# Nanobody substitutions against a bacterial tunicamycin resistance protein

The starting design is a 126-residue nanobody (VHH) that sits on the bacterial tunicamycin resistance protein mainly through CDR3, with CDR2 alongside. All structures and binding effects described here are computed predictions, not measurements.

Target sequence: MIVMINGSFGVGKTTVAKLLRDALTGSAIYDPEWAGMVMMRLPQWVNLKGSGTGDFQDIDLWRKSAVAGVRLFRLFASGPVIVPMTFSRRAYFDEIVIGLRCLDPELRVFCLKASLPTVKKRLVARGTRSEGPGAEWIARRIVECAEAHRDTHFGEPVETEDRTAREVAQDITTRLQRD

Starting nanobody: QVQLVESGGGLVQAGGSLRLSCAVSGRTINDLVVGWFRQAPGKEREFVAGITSLFGVTYVADSAKGRFTISRDNAKNSVYLQMDSLKPEDTALYYCAADEPISIMEKFFGLGYDYWGQGTQVTVSS

A model of the two together, with the target as the first chain:
Amino acid sequence: MIVMINGSFGVGKTTVAKLLRDALTGSAIYDPEWAGMVMMRLPQWVNLKGSGTGDFQDIDLWRKSAVAGVRLFRLFASGPVIVPMTFSRRAYFDEIVIGLRCLDPELRVFCLKASLPTVKKRLVARGTRSEGPGAEWIARRIVECAEAHRDTHFGEPVETEDRTAREVAQDITTRLQRD
Amino acid sequence: QVQLVESGGGLVQAGGSLRLSCAVSGRTINDLVVGWFRQAPGKEREFVAGITSLFGVTYVADSAKGRFTISRDNAKNSVYLQMDSLKPEDTALYYCAADEPISIMEKFFGLGYDYWGQGTQVTVSS
Repeated sequence: MIVMINGSFGVGKTTVAKLLRDALTGSAIYDPEWAGMVMMRLPQWVNLKGSGTGDFQDIDLWRKSAVAGVRLFRLFASGPVIVPMTFSRRAYFDEIVIGLRCLDPELRVFCLKASLPTVKKRLVARGTRSEGPGAEWIARRIVECAEAHRDTHFGEPVETEDRTAREVAQDITTRLQRD
Repeated sequence: QVQLVESGGGLVQAGGSLRLSCAVSGRTINDLVVGWFRQAPGKEREFVAGITSLFGVTYVADSAKGRFTISRDNAKNSVYLQMDSLKPEDTALYYCAADEPISIMEKFFGLGYDYWGQGTQVTVSS
């Protein structure tokens, strides 16, 4: 079983993913960004990031490698594979979801949601902001996510406003058991 | 529990060099992403550099690019920040932080580190 946790930077998806790993026997977290990290070691990667986006998702090779990486990782997993991601572009999200559904027709996709002010507060509470282009890129991405994630296309909505990460993880676990 | 202890801070003249060390205990650095942060008086804490377990991928913030290098030593379970060509504006309390290597993009933008050291002071005199 593949479980994607979609959500904005700062919404708490990493914390929720860790709690789900603890709750789901034999589960593991797979981060598709590792392929992007390899691509970042290439000079062309540095130039692509310097184009002002810094977004691996714009790269066709990365989107295909994300699906391939989950396929390979599943060969070694003994239980559910939890995939935390940040998608706000419908075309990119659809490409990845189609690929993952080919691997597992029972794919579940959840979208963690919170208001923009709450996301901003959580980012401050969970870590120190960097100044400069990286911080500006994060600031743009959280706005994009807040707008895009109003659409349930991006996954089963899971409200996180005024809830602990444990409550959110329990909600997801309960939904997985019902279906 | 992951514990982080920084060392190597001190007073240095502008143009000089220092090497900061972050000794990690409780988990192998092979299972972690480790970052260096700094906080100057009256400023917010900012990300300086990070290194991940997988393939030793590194990221250095623009303010330190070309002057600072991050590295690791698996045998000592330690991460280092080599700081060259130091400037007075590099004066700050430097922190080591770590987390599991999940959502690496967020980590290299300085977000979501769960484990923090106490910090080591770096003072660059003009």

Numbering is sequential along each chain, not by an antibody scheme. In CDR2, Leu54, Phe55 and Val57 lie along the target helix bearing Trp34, Met37, Val38 and Arg41. In CDR3, Asp99, Glu100, Glu106 and Asp114 form salt bridges among the target's Lys13, Lys18 and Arg21, while Phe109 and Leu111 cover its Leu123, Trp137 and Ile138. Each mutant is made from, and compared with, the working design, meaning the best so far.

## Thr52 to Lys

Thr52, in CDR2, has no steady contact with the target. Predicted engagement by the Lys mutant persists essentially unchanged, and the substitution is not kept. Lys52 reaches the target's Trp34, but binder Leu54 leaves that ring, so the gain may simply be a trade.

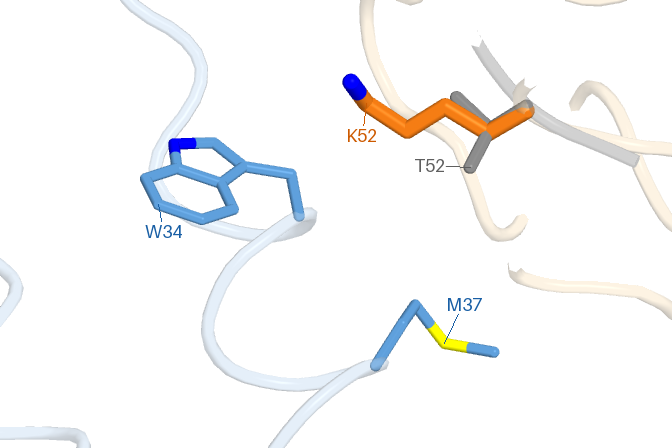
Thr52 to Lys near Trp34 and Met37, with the old side chain gray, the new one orange and target residues blue. Only one of the repeated predictions is pictured each time, with dashes for its possible hydrogen bonds; the discussion ignores those that don't recur across predictions.

## Thr52 to Val

The same threonine becomes a nonpolar residue of similar shape. Modelled association is favored over the working design, and Val52 is carried forward. It makes no steady target contact either, so the effect is probably indirect: binder Phe55 now meets the target's Met37, Val57 shifts from Arg41 to Met40, and the Pro101 backbone hydrogen-bonds to Trp34.

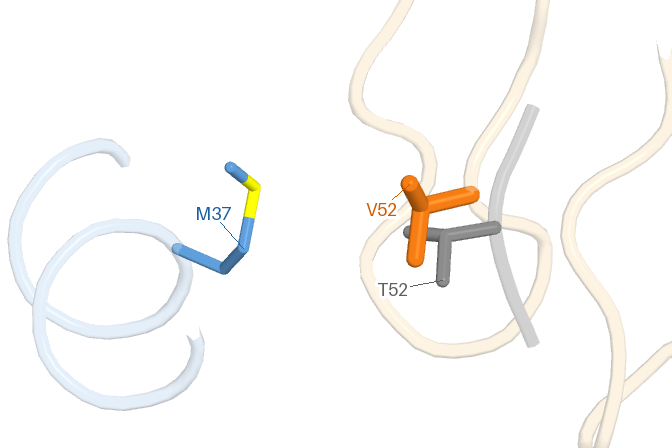
Thr52 to Val, with the target's Met37.

## Ile104 to Met

Ile104, in CDR3, rests against the target's Met37 and bonds to Glu33 through its backbone. Methionine makes for a binder predicted to be about as good, and is not kept. It preserves both contacts and adds a backbone bond to Asp31, while CDR2 loosens. Either hydrophobic side chain seems to fit.

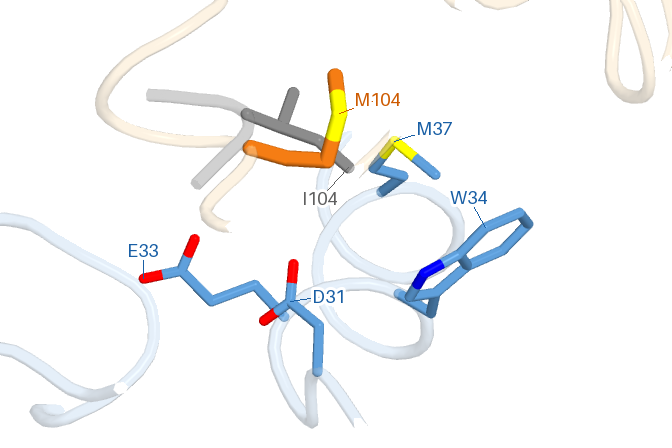
Ile104 to Met among the target's Asp31, Glu33, Trp34 and Met37.

## Glu100 to Asn

Glu100, in CDR3, forms a salt bridge with the target's Arg21. With asparagine, predicted binding gets far worse, and Glu100 stays. The mutant cannot be placed reliably on the target. A shorter, neutral side chain cannot make the salt bridge, which suggests that this pairing anchors the loop.

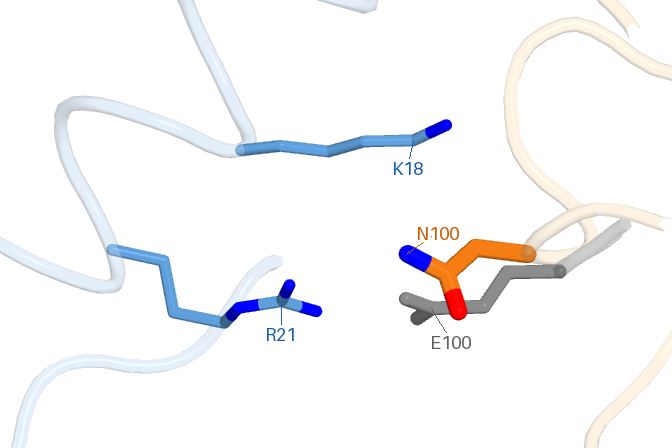
Glu100 to Asn beside the target's Lys18 and Arg21.

## Gly112 to Arg

Gly112, in CDR3, only grazes the target's Arg126. Predicted engagement by the Arg mutant wanes, so glycine stays. The new side chain lies against Arg126, and repulsion between the two positive charges, perhaps with crowding, is the likely cost.

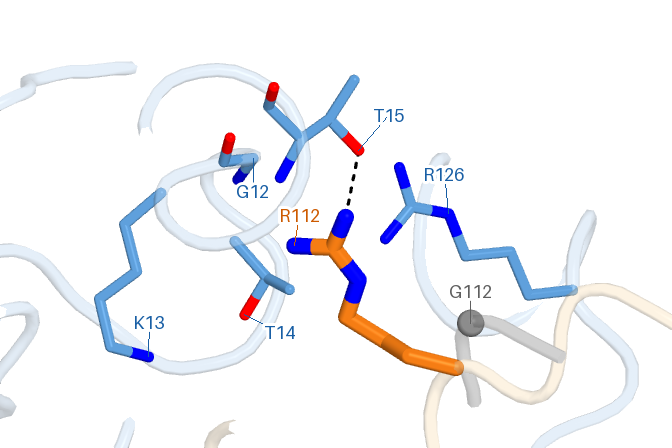
Gly112 to Arg near the target's Lys13, Thr14, Thr15 and Arg126.

## Phe55 to Leu

Phe55, in CDR2, covers the target's Met37 and Val38, and its backbone bonds to Arg41. With leucine, modelled association is on par with the working design, which remains as it is. Leu55 exchanges Val38 for Trp34 and holds the other contacts, so an aromatic ring appears optional here.

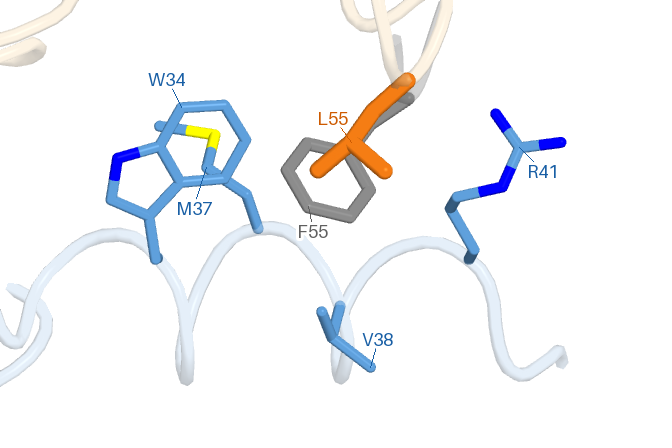
Phe55 to Leu against the target's Trp34, Met37, Val38 and Arg41.

## Phe55 to Arg

The same phenylalanine becomes positively charged. This makes for a worse predicted binder, and Phe55 stays. Arg55 touches only the target's Trp34, and hydrogen bonds from binder Pro101 and Ser103 also disappear. Given the leucine result, this largely nonpolar helix face probably needs a hydrophobic partner.

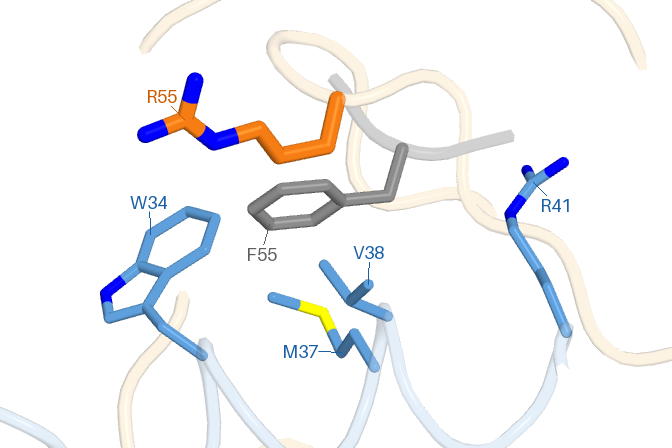
Phe55 to Arg, with the target's Trp34, Met37, Val38 and Arg41.

## Pro101 to Asn and Leu111 to Tyr

In CDR3, the Pro101 backbone bonds to the target's Trp34, and Leu111 contacts Leu123 and Arg126. With both substitutions, predicted binding gets better, and both are carried forward.

Asn101 retains the backbone bond, while Tyr111 spans the target's Leu123, Thr128 and Ile138. The framework joins in too: binder Phe37 meets Gly127 and Thr128, and Arg45 bonds to the Gly127 backbone. This wider footprint may outweigh lost contacts, including the Glu106 salt bridge to the target's Lys13. Neither substitution can be credited alone.

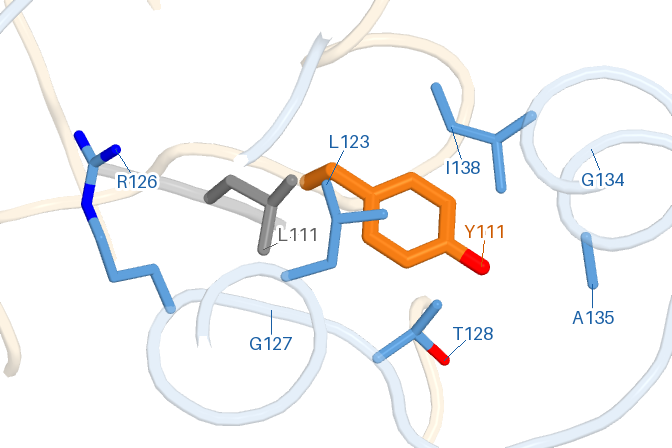
Leu111 to Tyr among the target's Leu123, Arg126, Thr128 and Ile138.

## Phe109 to Lys

Phe109, in CDR3, lies against the target's Gly134 and Trp137. Predicted engagement by the Lys mutant intensifies, and it becomes the working design. Lys109 holds both contacts and adds Ile138, while binder Arg45 gains a backbone bond to Thr128. Lysine's hydrocarbon stem plausibly covers the patch while leaving its charge in water.

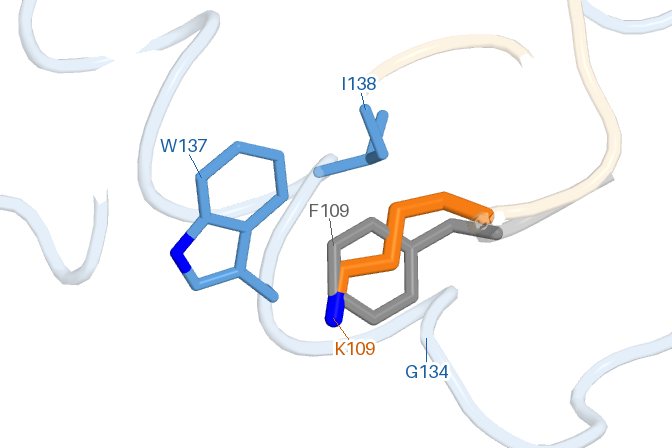
Phe109 to Lys beside the target's Gly134, Trp137 and Ile138.

## Glu106 to Trp and Tyr111 to Phe

In CDR3, Glu106 touches the target's Phe9, and Tyr111 contacts Leu123, Thr128 and Ile138. Modelled association is strongly disfavored relative to the working design, and neither substitution is kept. No dependable placement emerges. Tryptophan may be too bulky beside Phe9, but the missing tyrosine hydroxyl could also contribute.

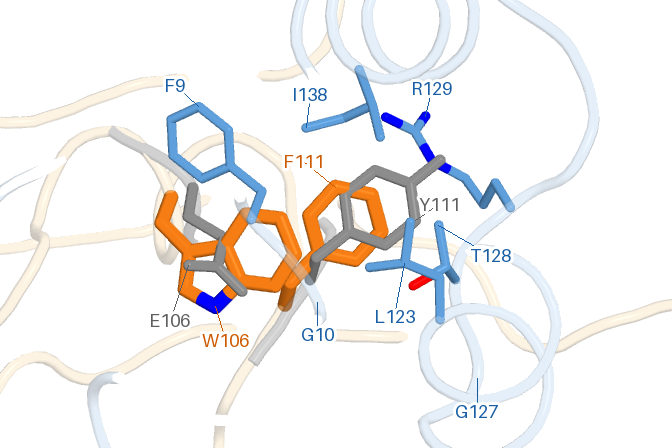
Glu106 to Trp and Tyr111 to Phe, with the target's Phe9, Leu123, Thr128 and Ile138.

## Gly56 to Trp, Val57 to Trp and Gly112 to His

In CDR2, the Gly56 backbone bonds to the target's Arg41, and Val57 contacts Met37, Met40 and Arg41. Gly112 now hydrogen-bonds to Arg126. The three substitutions make for a far worse predicted binder and are discarded.

Trp56 finds no steady contact, Trp57 loses Met40, and His112 reaches the target's Phe9. Binder Glu106 also ends up near the like-charged Glu33. The added bulk probably displaces both loops, though the individual effects cannot be separated.

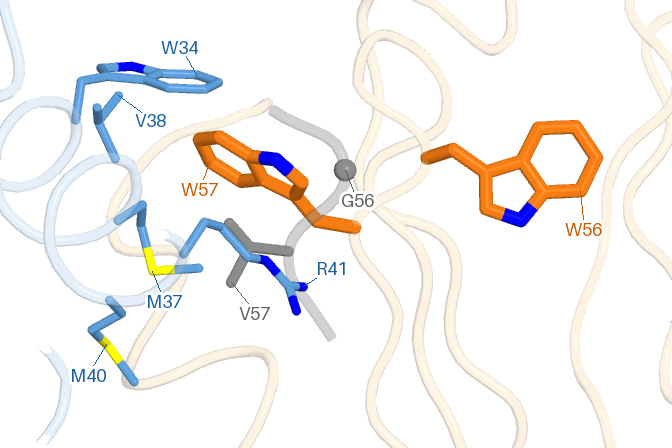
Gly56 to Trp and Val57 to Trp along the target's Met37, Met40 and Arg41.

## Leu32 to Tyr, Leu54 to Arg and Ile104 to Met

Leu32 in CDR1 and Leu54 in CDR2 have no steady target contact at this stage, while Ile104 still meets the target's Glu33 and Met37. Predicted binding gets better, and all three substitutions are carried forward.

Tyr32 and Arg54 remain off the interface. Met104 nestles against the target's Glu33, Trp34 and Met37, and binder Phe108 also reaches Met37. Fuller coverage of this helix may help, but Met104 alone was neutral in an earlier background, so the source of the gain is unresolved.

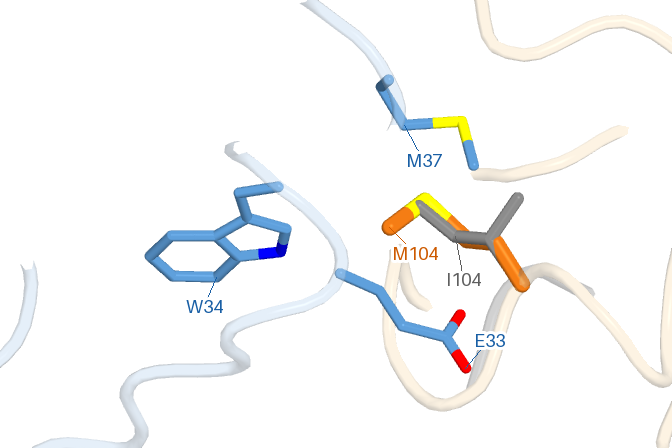
Ile104 to Met against the target's Glu33, Trp34 and Met37.

## Glu106 to Asp

Glu106, which touches the target's Phe9, is shortened by one carbon. Predicted engagement wanes sharply, and glutamate stays. Asp106 keeps Phe9 and gains a salt bridge with Lys13, but sits close to the target's Glu33, and binder Phe37 and Arg45 lose contacts. Repulsion and a shifted framework probably outweigh the new bridge.

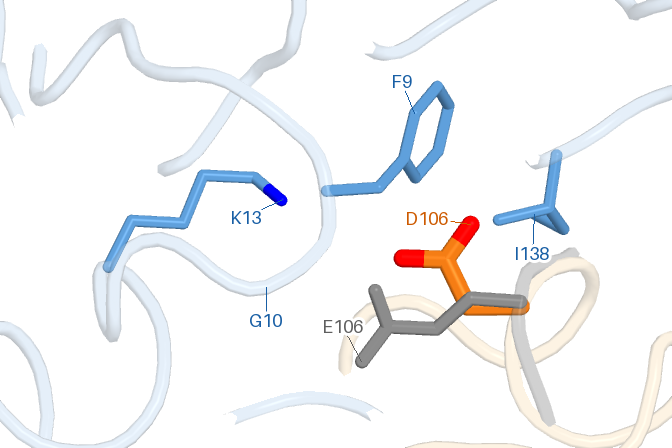
Glu106 to Asp near the target's Phe9, Gly10, Lys13 and Ile138.

## Gly56 to Leu, Gly110 to Ala and Asp114 to Leu

Gly56 just brushes the target's Arg41. In CDR3, Gly110 shares a backbone hydrogen bond with Thr128, and Asp114 forms salt bridges with Lys18 and Arg126. Modelled association is heavily disfavored, and none of the substitutions is kept. The mutant's position on the target is uncertain. Losing the salt bridges is a plausible cause, as is restricting the backbone at either glycine.

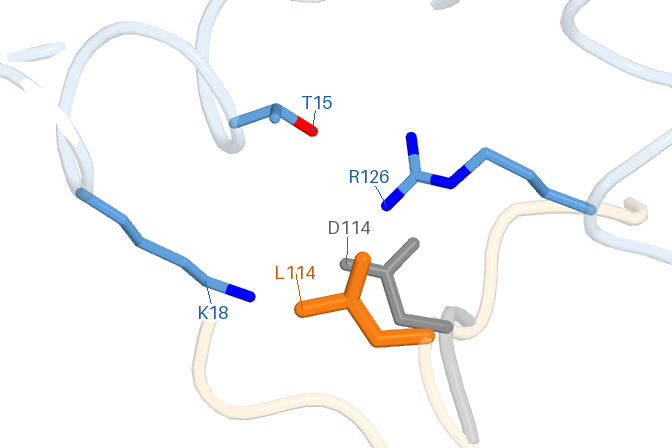
Asp114 to Leu, laid onto the working design's pose, with the target's Thr15, Lys18 and Arg126.

## Val57 to Leu, Ser103 to Tyr and Gly112 to Asp

Val57 contacts the target's Met37, Met40 and Arg41. Ser103, in CDR3, hydrogen-bonds to Lys13 and Asp31, and Gly112 to Arg126. Together the substitutions make for a far worse predicted binder and are dropped. No trustworthy arrangement is found. All three add volume, so crowding is a reasonable guess, with no single culprit established.

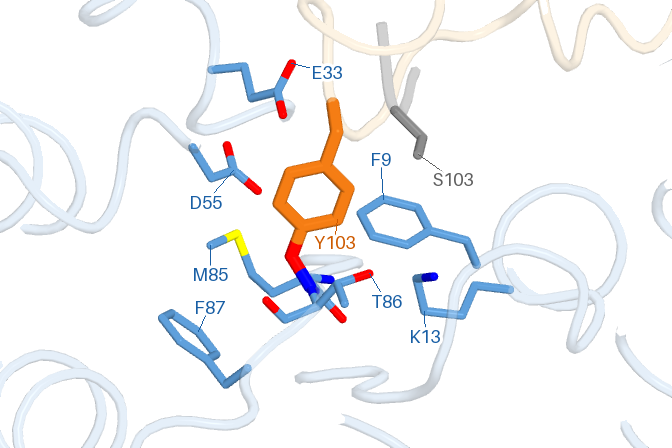
Ser103 to Tyr among the target's Phe9, Lys13, Glu33 and Phe87.

## Asn101 to Ser and Tyr111 to Phe

The Asn101 backbone bonds to the target's Trp34, and Tyr111 contacts Leu123, Thr128 and Ile138. Predicted binding gets worse, and the working design stands. Ser101 and Phe111 preserve all these contacts, and Phe111 adds Ala135, so the contacts do not explain the decline.

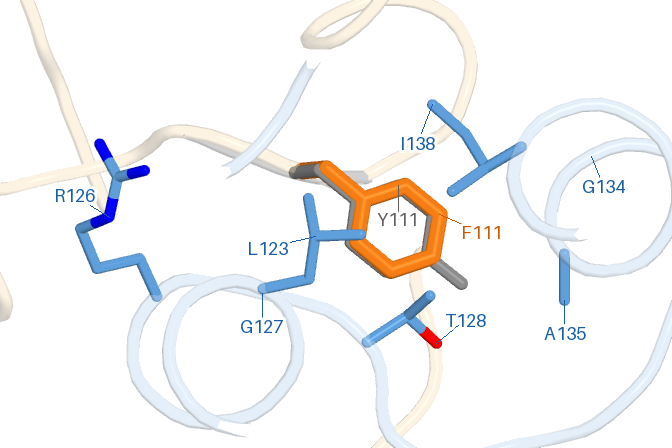
Tyr111 to Phe among the target's Leu123, Thr128, Ala135 and Ile138.

## The resulting design

The best design overall carries Tyr32, Val52, Arg54, Asn101, Met104, Lys109 and Tyr111. It is predicted to bind far better than the start, with a confidently modelled interface.

Final nanobody: QVQLVESGGGLVQAGGSLRLSCAVSGRTINDYVVGWFRQAPGKEREFVAGIVSRFGVTYVADSAKGRFTISRDNAKNSVYLQMDSLKPEDTALYYCAADENISMMEKFKGYGYDYWGQGTQVTVSS

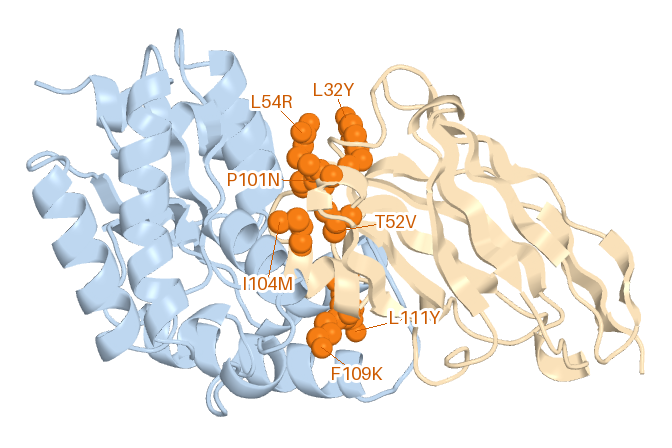
The final complex, with the target pale blue, the binder pale orange and side chains that differ from the start as orange spheres.

## What the predictions favor

The target's basic patch favors acidic partners: binder Glu100 opposite Arg21, and Asp99 and Asp114 opposite Lys18 and Arg126. Of these, only Glu100 was tested alone. Beside the target's Phe9, glutamate at binder position 106 is preferred over aspartate.

The helix bearing Trp34 and Met37 favors hydrophobic cover, with Phe or Leu at binder position 55, Val at 57, and Ile or Met at 104. Just off the interface, Val is preferred at 52.

Around the target's Leu123, Trp137 and Ile138, the predictions favor binder Lys109 and, paired with Asn101, Tyr111. The neighboring target loop, Gly127 to Ser130, is held by the binder's framework, including Phe37 and Arg45, and by the Gly110 backbone.

Avoid arginine at binder positions 55 and 112, and avoid neutralizing Glu100. Enlarging Gly56, Ser103, Gly110 or Gly112 also looks risky, although only Gly112 was changed in isolation.